# Changing a minibinder against a bacterial glyoxalase

Target, a bacterial glyoxalase: MKISRKDEVNLPEFSSHEEARNFFKEKYGESFMLTGTDMIDDRKIYFYSLVLDKKAFNEGQEKLQKGEPVTGFDFINSYQPIEIFEDGNIHIIH

Starting binder: SEEEREELLDLLDGIRRFMIVYDRQNGRPHAFFGFYRKRRKKVLRELERGEKSVREIIERVLELVKKREGLSEETYEELREFVYQ

Modelled complex:
């Protein structure tokens, strides 16, 4: 389920955020989740998580929402960040 | 080499993944984004010059992150543990 650098090279080119989102949503279903958006350097960026370990991910998300400390590496290792720009450009963190 | 390039990027991505969680925990989501983008370009150029090993380049990035973010010694050791696991 984790996207490798080789997998990333084989992704289609996307012309919009919506096109890229639909691709990942179709392929990964409920594991592909939007976790935030931000305007950085006048560019809108959609921050997604590809969930690899549901339990660890949900526990970490709950702690963050409650303002509780997230300790250890279980949460960091529970998902893969995927950044999608408005123009469809993507950056996958490996 | 191709192997060195991939190793460098994997270590840098480890730093990024750690800092994403750290920034979220401190109420500053995405604060590290701009720094990461600029640093990624610079470290690739440094590797292409061949003057420094992957380890030397990553060690410098870790020190810059520690200084920039004001990481405690405990947090810095956790970052290093995660990156070099």
């Amino acid at each position: 389920m984790k996207i490798s650098r080789k997998d990333e090279v084989n992704l289609p080119e996307f012309s919009s955020h919506e096109e890229a989102r639909n691709f990942f949503k179709e392929k990964y279903g409920e594991s592909f989740m939007l976790t935030g958006t931000d305007m950085i350097d006048d560019r809108k960026i959609y921050f997604y998580s590809l969930v690899l370990d549901k339990k660890a991910f949900n526990e970490g998300q709950e702690k963050l929402q409650k303002g509780e400390p997230v300790t250890g590496f279980d949460f960091i290792n529970s998902y893969q960040p995927i950044e999608i720009f408005e123009d469809g450009n993507i950056h996958i963190i490996h | 080499s191709e192997e060195e390039r991939e190793e460098l990027l994997d270590l840098l991505d480890g730093i990024r993944r750690f800092m994403i969680v750290y920034d979220r925990q401190n109420g500053r989501p995405h604060a590290f984004f701009g720094f990461y983008r600029k640093r990624r370009k610079k470290v690739l150029r440094e590797l292409e010059r061949g003057e420094k090993s992957v380890r030397e380049i990553i060690e410098r990035v870790l020190e810059l992150v520690k200084k920039r973010e004001g990481l405690s010694e405990e947090t810095y050791e956790e970052l290093r543990e995660f990156v070099y696991q």

All structures and binding outcomes here are predictions from modeled interfaces, not measurements.

## 1. Position 20

Changing I to M at position 20, in helix 1, leaves predicted binding about the same as the starting design's. Both hydrophobic side chains rest against target P81, so a branched shape seems unnecessary here. The starting design remains the reference.

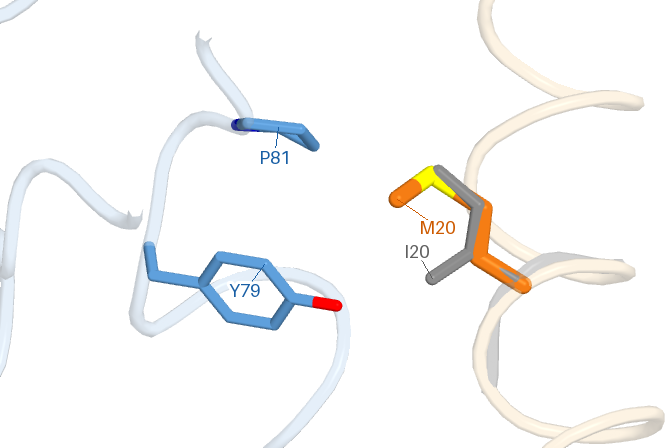
I to M at position 20 beside target Y79 and P81, with the old side chain gray, the new one orange and target residues blue. The close-ups each come from a single predicted structure, whose polar contacts are dashed; the text follows the consensus of the predictions, so the two can differ.

## 2. Position 6

With E to D at position 6, in helix 1, predicted binding is essentially unchanged. The shorter acid only grazes target R5, where E6 lies against it, suggesting that this contact contributes little. The change is not kept.

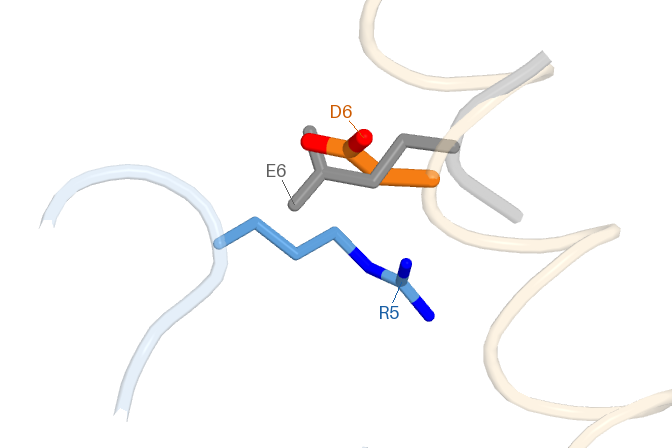
E to D at position 6, beside target R5.

## 3. Positions 33, 82 and 85

This mutant combines F to N at position 33, F to I at 82 and Q to L at 85. Computed binding goes down, and the reference stays.

From helix 2, F33 covers target I40, I45, F47, E83 and F85, whereas the small, polar N33 reaches only I40. Binder I82 still meets target F73 and I76, and the binder's last residue remains marginal. Uncovering the largely hydrophobic patch is the likeliest cost, though it is not tested alone.

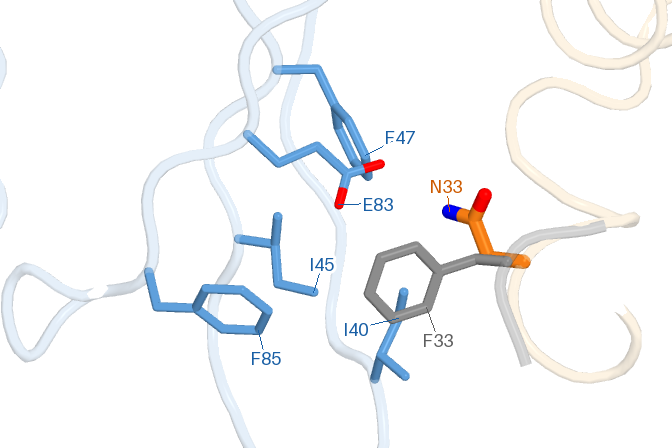
F to N at position 33, with target I40, I45, F47, E83 and F85.

## 4. Positions 30 and 85

H to N at position 30 and Q to R at 85 leave predicted binding about level. In the loop before helix 2, N30 preserves the histidine's hydrogen bond to target D38 and its contact with target F47, so an amide appears able to stand in. Binder R85 only brushes target N77. Neither change is kept.

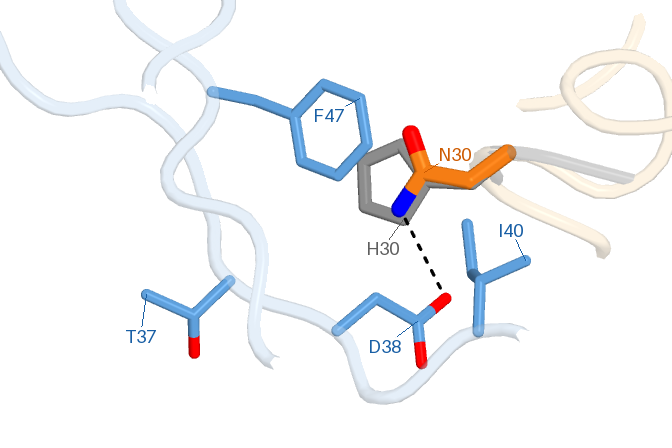
H to N at position 30, with target D38 and F47.

## 5. Positions 6 and 37

Pairing E to D at position 6 with R to K at 37 has little effect on computed binding. In helix 2, R37 sits near the like charge of target R43, while K37 instead hydrogen-bonds to target H91. That looks favorable, yet with binder D6 again only grazing target R5, there is no net gain. The reference stays.

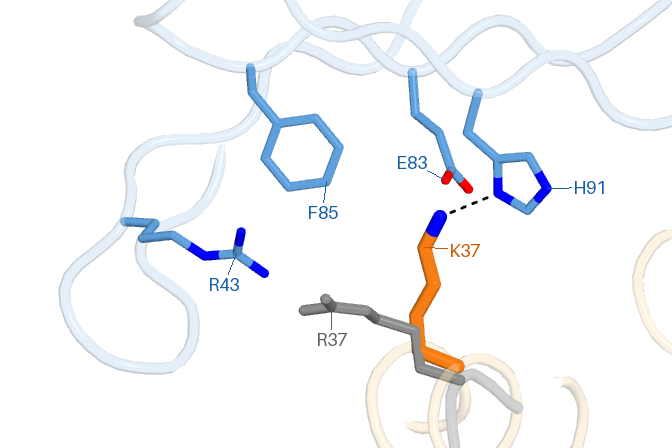
R to K at position 37, with target R43 and H91.

## 6. Positions 13, 21 and 82

With D to E at position 13, V to D at 21 and F to E at 82, predicted binding is far weaker. The mutant cannot be placed reliably on the target and is dropped.

In the reference, binder D13 forms a salt bridge with target R5 and a hydrogen bond to the backbone of target H94. Binder V21 and F82 cover target F75, I76 and F73. Putting acids against that nonpolar surface is plausibly costly, although the longer acid at 13 may also contribute.

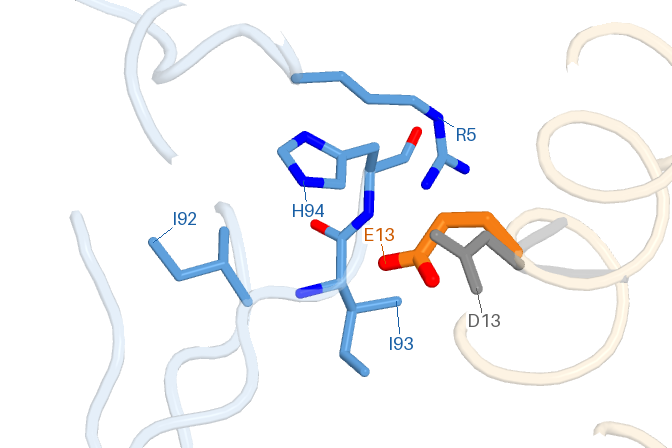
D to E at position 13, laid onto the reference's pose, with target R5, I93 and H94.

## 7. Position 34

Computed binding goes up with G to R at position 34. This helix 2 glycine has no steady target contact, but arginine reaches along target I40 and forms a salt bridge with target D41. Its long aliphatic stem and charged tip suit a hydrophobic residue next to an acid, and it may also steady the helix. Nearby, binder Y36 gains contact with target I93, and binder R37 hydrogen-bonds to target H91. This mutant becomes the reference.

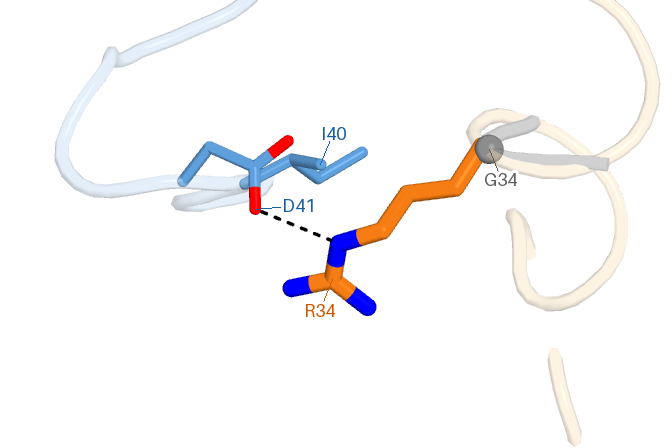
G to R at position 34, with target I40 and D41.

## 8. Positions 10, 16 and 25

A mutant with D to E at position 10, R to K at 16 and Q to G at 25, all in helix 1, underperforms in silico. Binder K16 retains the salt bridge to target E83, but E10 loses the one to target R5. G25 gives up the glutamine's packing on target L64 and V70 and its hydrogen bond to the V70 backbone. Either loss could explain the drop, and the reference stays.

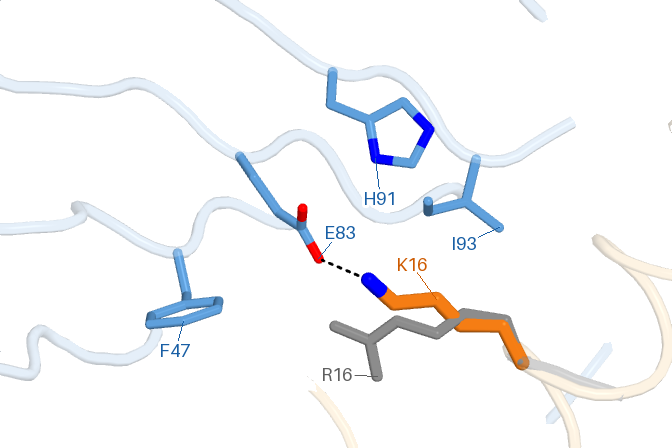
R to K at position 16, with target E83 and I93.

## 9. Position 6

On the reference carrying R34, E to D at position 6 leaves predicted binding effectively unchanged. This time D6 does lie against target R5, so the acid's length seems unimportant. E6 is retained.

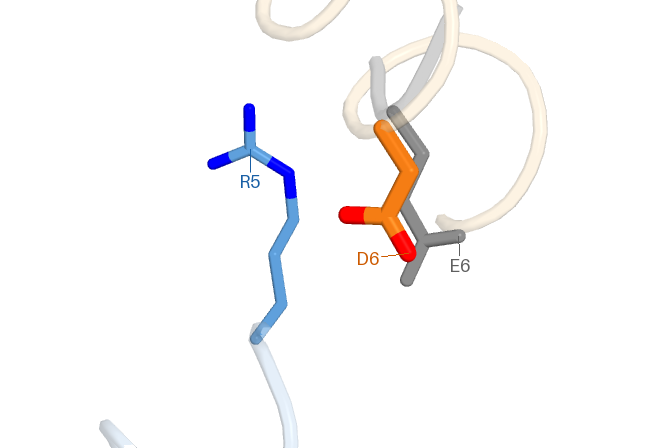
E to D at position 6, near target R5.

## 10. Positions 30, 34 and 36

H to L at position 30, R to M at 34 and Y to F at 36 give a mutant that is inferior by the score. Binder L30 still touches target F47 but cannot hydrogen-bond to target D38. M34 keeps target I40 but loses the D41 salt bridge, and F36 loses hold of target I93. These target acids probably need polar partners, though the effects cannot be separated. Nothing is kept.

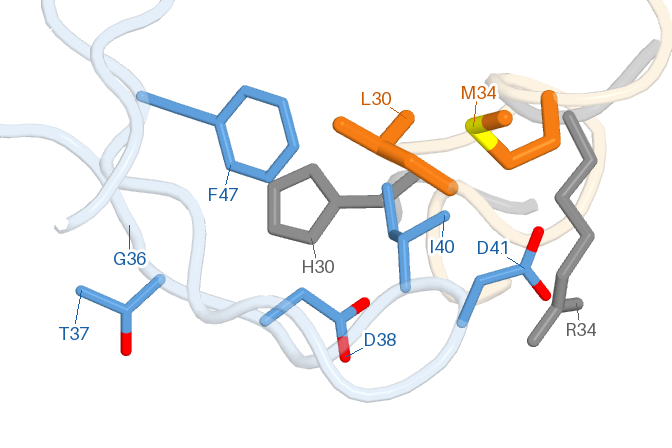
H to L at position 30 and R to M at 34, with target D38, I40, D41 and F47.

## 11. Position 82

Predicted binding is reduced by F to V at position 82. From helix 4, the phenyl ring spans target F73 and I76, while valine reaches only I76. Neighboring binder E81 also loses target F73. Hydrophobicity alone seems insufficient without the ring's reach, and F82 stays.

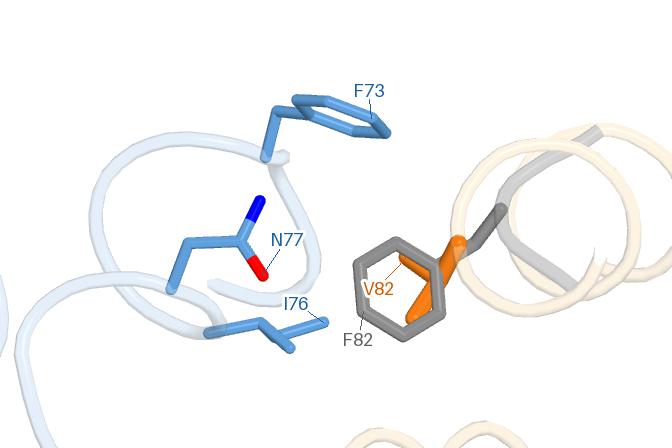
F to V at position 82, with target F73 and I76.

## 12. Positions 16 and 23

With R to Y at position 16 and D to N at 23, both in helix 1, predicted binding is improved. Tyrosine replaces the salt bridge to target E83 with a hydrogen bond, packs against that residue and keeps target I93. A ring with a polar tip plausibly suits this mixed surface. Position 23 has no steady target contact either way, but an indirect effect is possible. Both changes enter the reference.

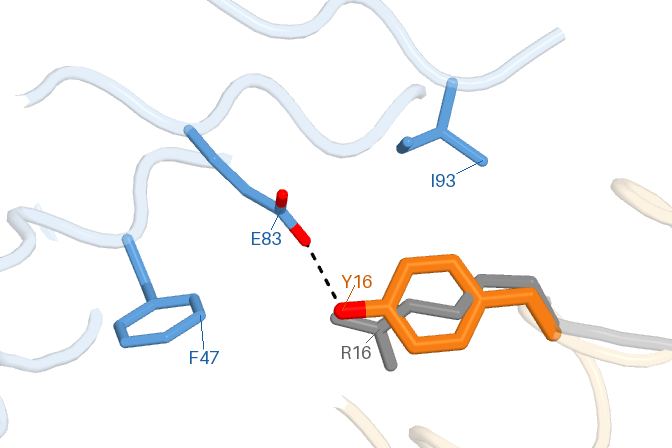
R to Y at position 16, with target E83 and I93.

## 13. Position 21

Changing V to Q at position 21, in helix 1, barely moves computed binding. Glutamine keeps target V70, F75 and I76 while losing T71 and Y79. Its uncharged side chain apparently covers enough of the hydrophobic patch. V21 is retained.

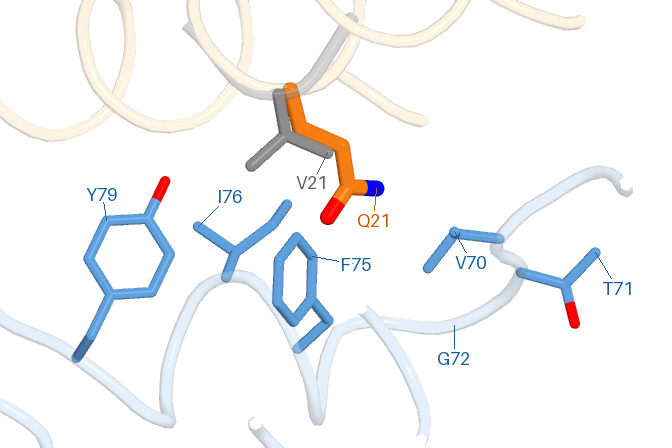
V to Q at position 21, with target V70, T71, F75, I76 and Y79.

## 14. Positions 10, 18 and 37

Computed binding goes down sharply with D to W at position 10, F to P at 18 and R to N at 37. Binder W10 trades the salt bridge to target R5 for contact with target H94. P18 keeps target I76 but loses T71, and proline may distort helix 1. Binder N37 still hydrogen-bonds to target H91, with less packing. The lost salt bridge and the proline are likely causes, and the reference stays.

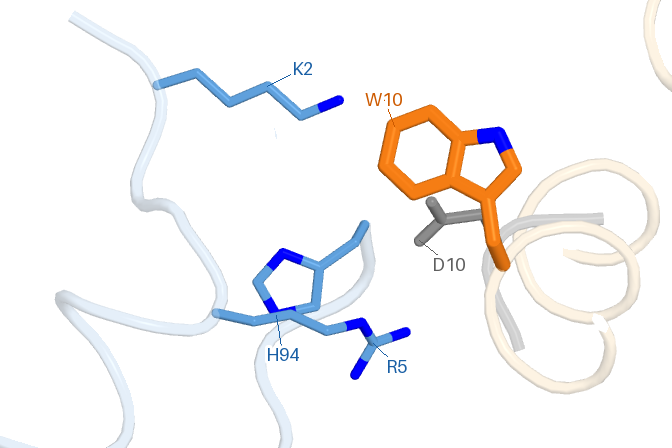
D to W at position 10, with target R5 and H94.

## 15. Positions 10 and 36

D to N at position 10 with Y to R at 36 makes predicted binding much weaker. Neutral N10 offers target R5 only a hydrogen bond in place of a salt bridge. Binder R36 gains a salt bridge to target E83, but binder Y16 loses its contacts there, suggesting competition for the same acid. Either change could be responsible, and neither is kept.

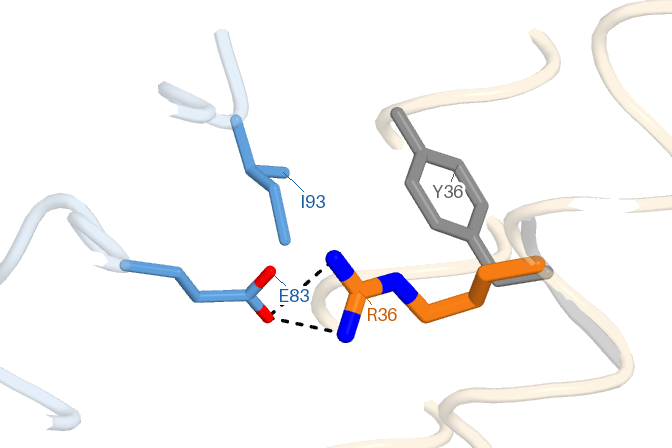
Y to R at position 36, with target E83 and I93.

## 16. Positions 4, 24 and 39

The mutant with E to L at position 4, R to E at 24 and R to K at 39 outperforms the reference in silico. In helix 1, E24 still lies against target L64 but lacks the arginine's hydrogen bond to target Q61. Binder positions 4 and 39 have no steady target contact before or after. Although binder Q25 regains target L64, other packing is lost, so the contacts do not explain the gain. All three changes carry forward.

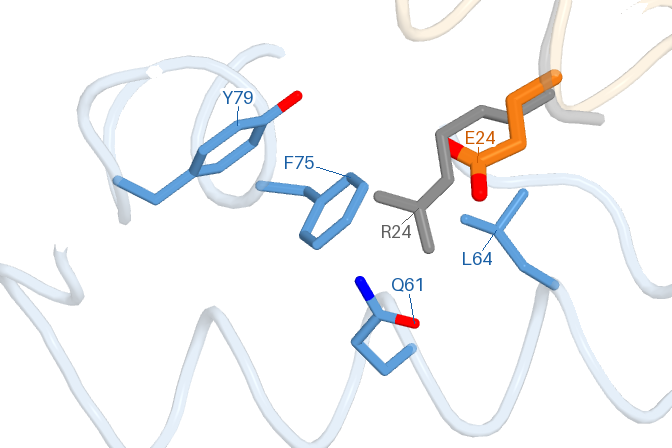
R to E at position 24, with target Q61 and L64.

## 17. Positions 24, 40 and 82

With E to R at position 24, R to F at 40 and F to M at 82, the mutant is far inferior by the score. Binder R24 restores the hydrogen bond to target Q61, F40 removes a like charge near target R5, and M82 still meets target F73 and I76. These contacts hardly account for the drop, although losing the ring at 82 may matter, as it does in mutant 11. The reference stays.

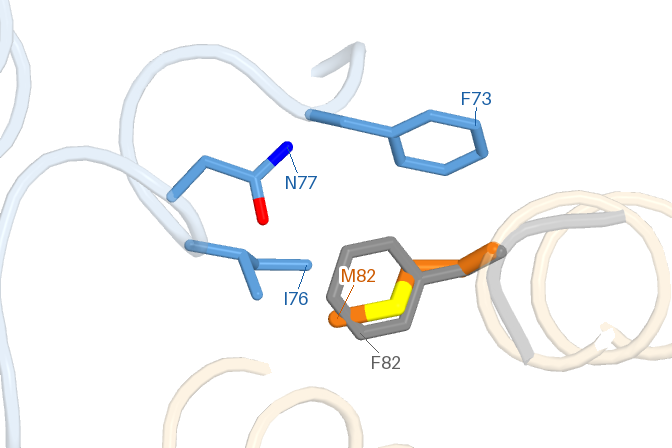
F to M at position 82, with target F73 and I76.

## What the predictions favor

Mutant 16 is the best design overall, with a confidently modeled interface and far stronger predicted binding than the start. It carries L4, Y16, N23, E24, R34 and K39.

Final binder: SEELREELLDLLDGIYRFMIVYNEQNGRPHAFFRFYRKKRKKVLRELERGEKSVREIIERVLELVKKREGLSEETYEELREFVYQ

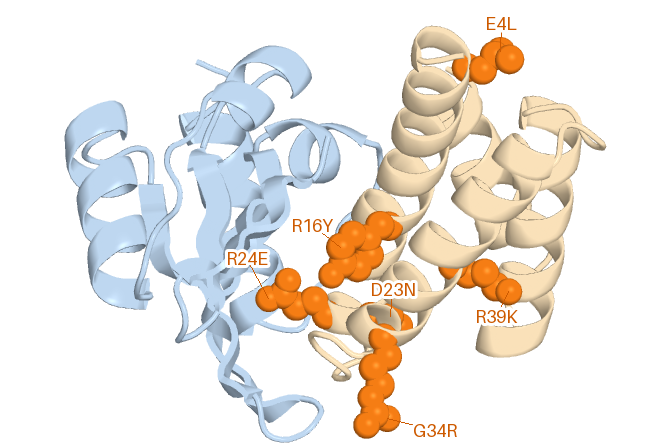
The final complex, with the target pale blue, the binder pale orange and side chains that differ from the start as orange spheres.

The best-isolated preferences are an arginine at binder position 34, reaching target I40 and D41, and phenylalanine over valine at 82, against target F73 and I76.

Combined changes suggest the rest. The predictions favor a large hydrophobic residue at binder position 33 for the patch around target F47, and aspartates at 10 and 13 for target R5. They also favor tyrosine at 16 for target E83 and I93, glutamine at 25 for target V70, and a hydrogen-bonding residue at 30 for target D38. Binder positions 6, 20 and 21 tolerate D, M and Q, respectively.

The features to avoid are acids facing the target's F73, F75 and I76 patch, purely nonpolar replacements opposite target D38 and D41, proline within binder helix 1, and an arginine at 36 that may crowd binder Y16.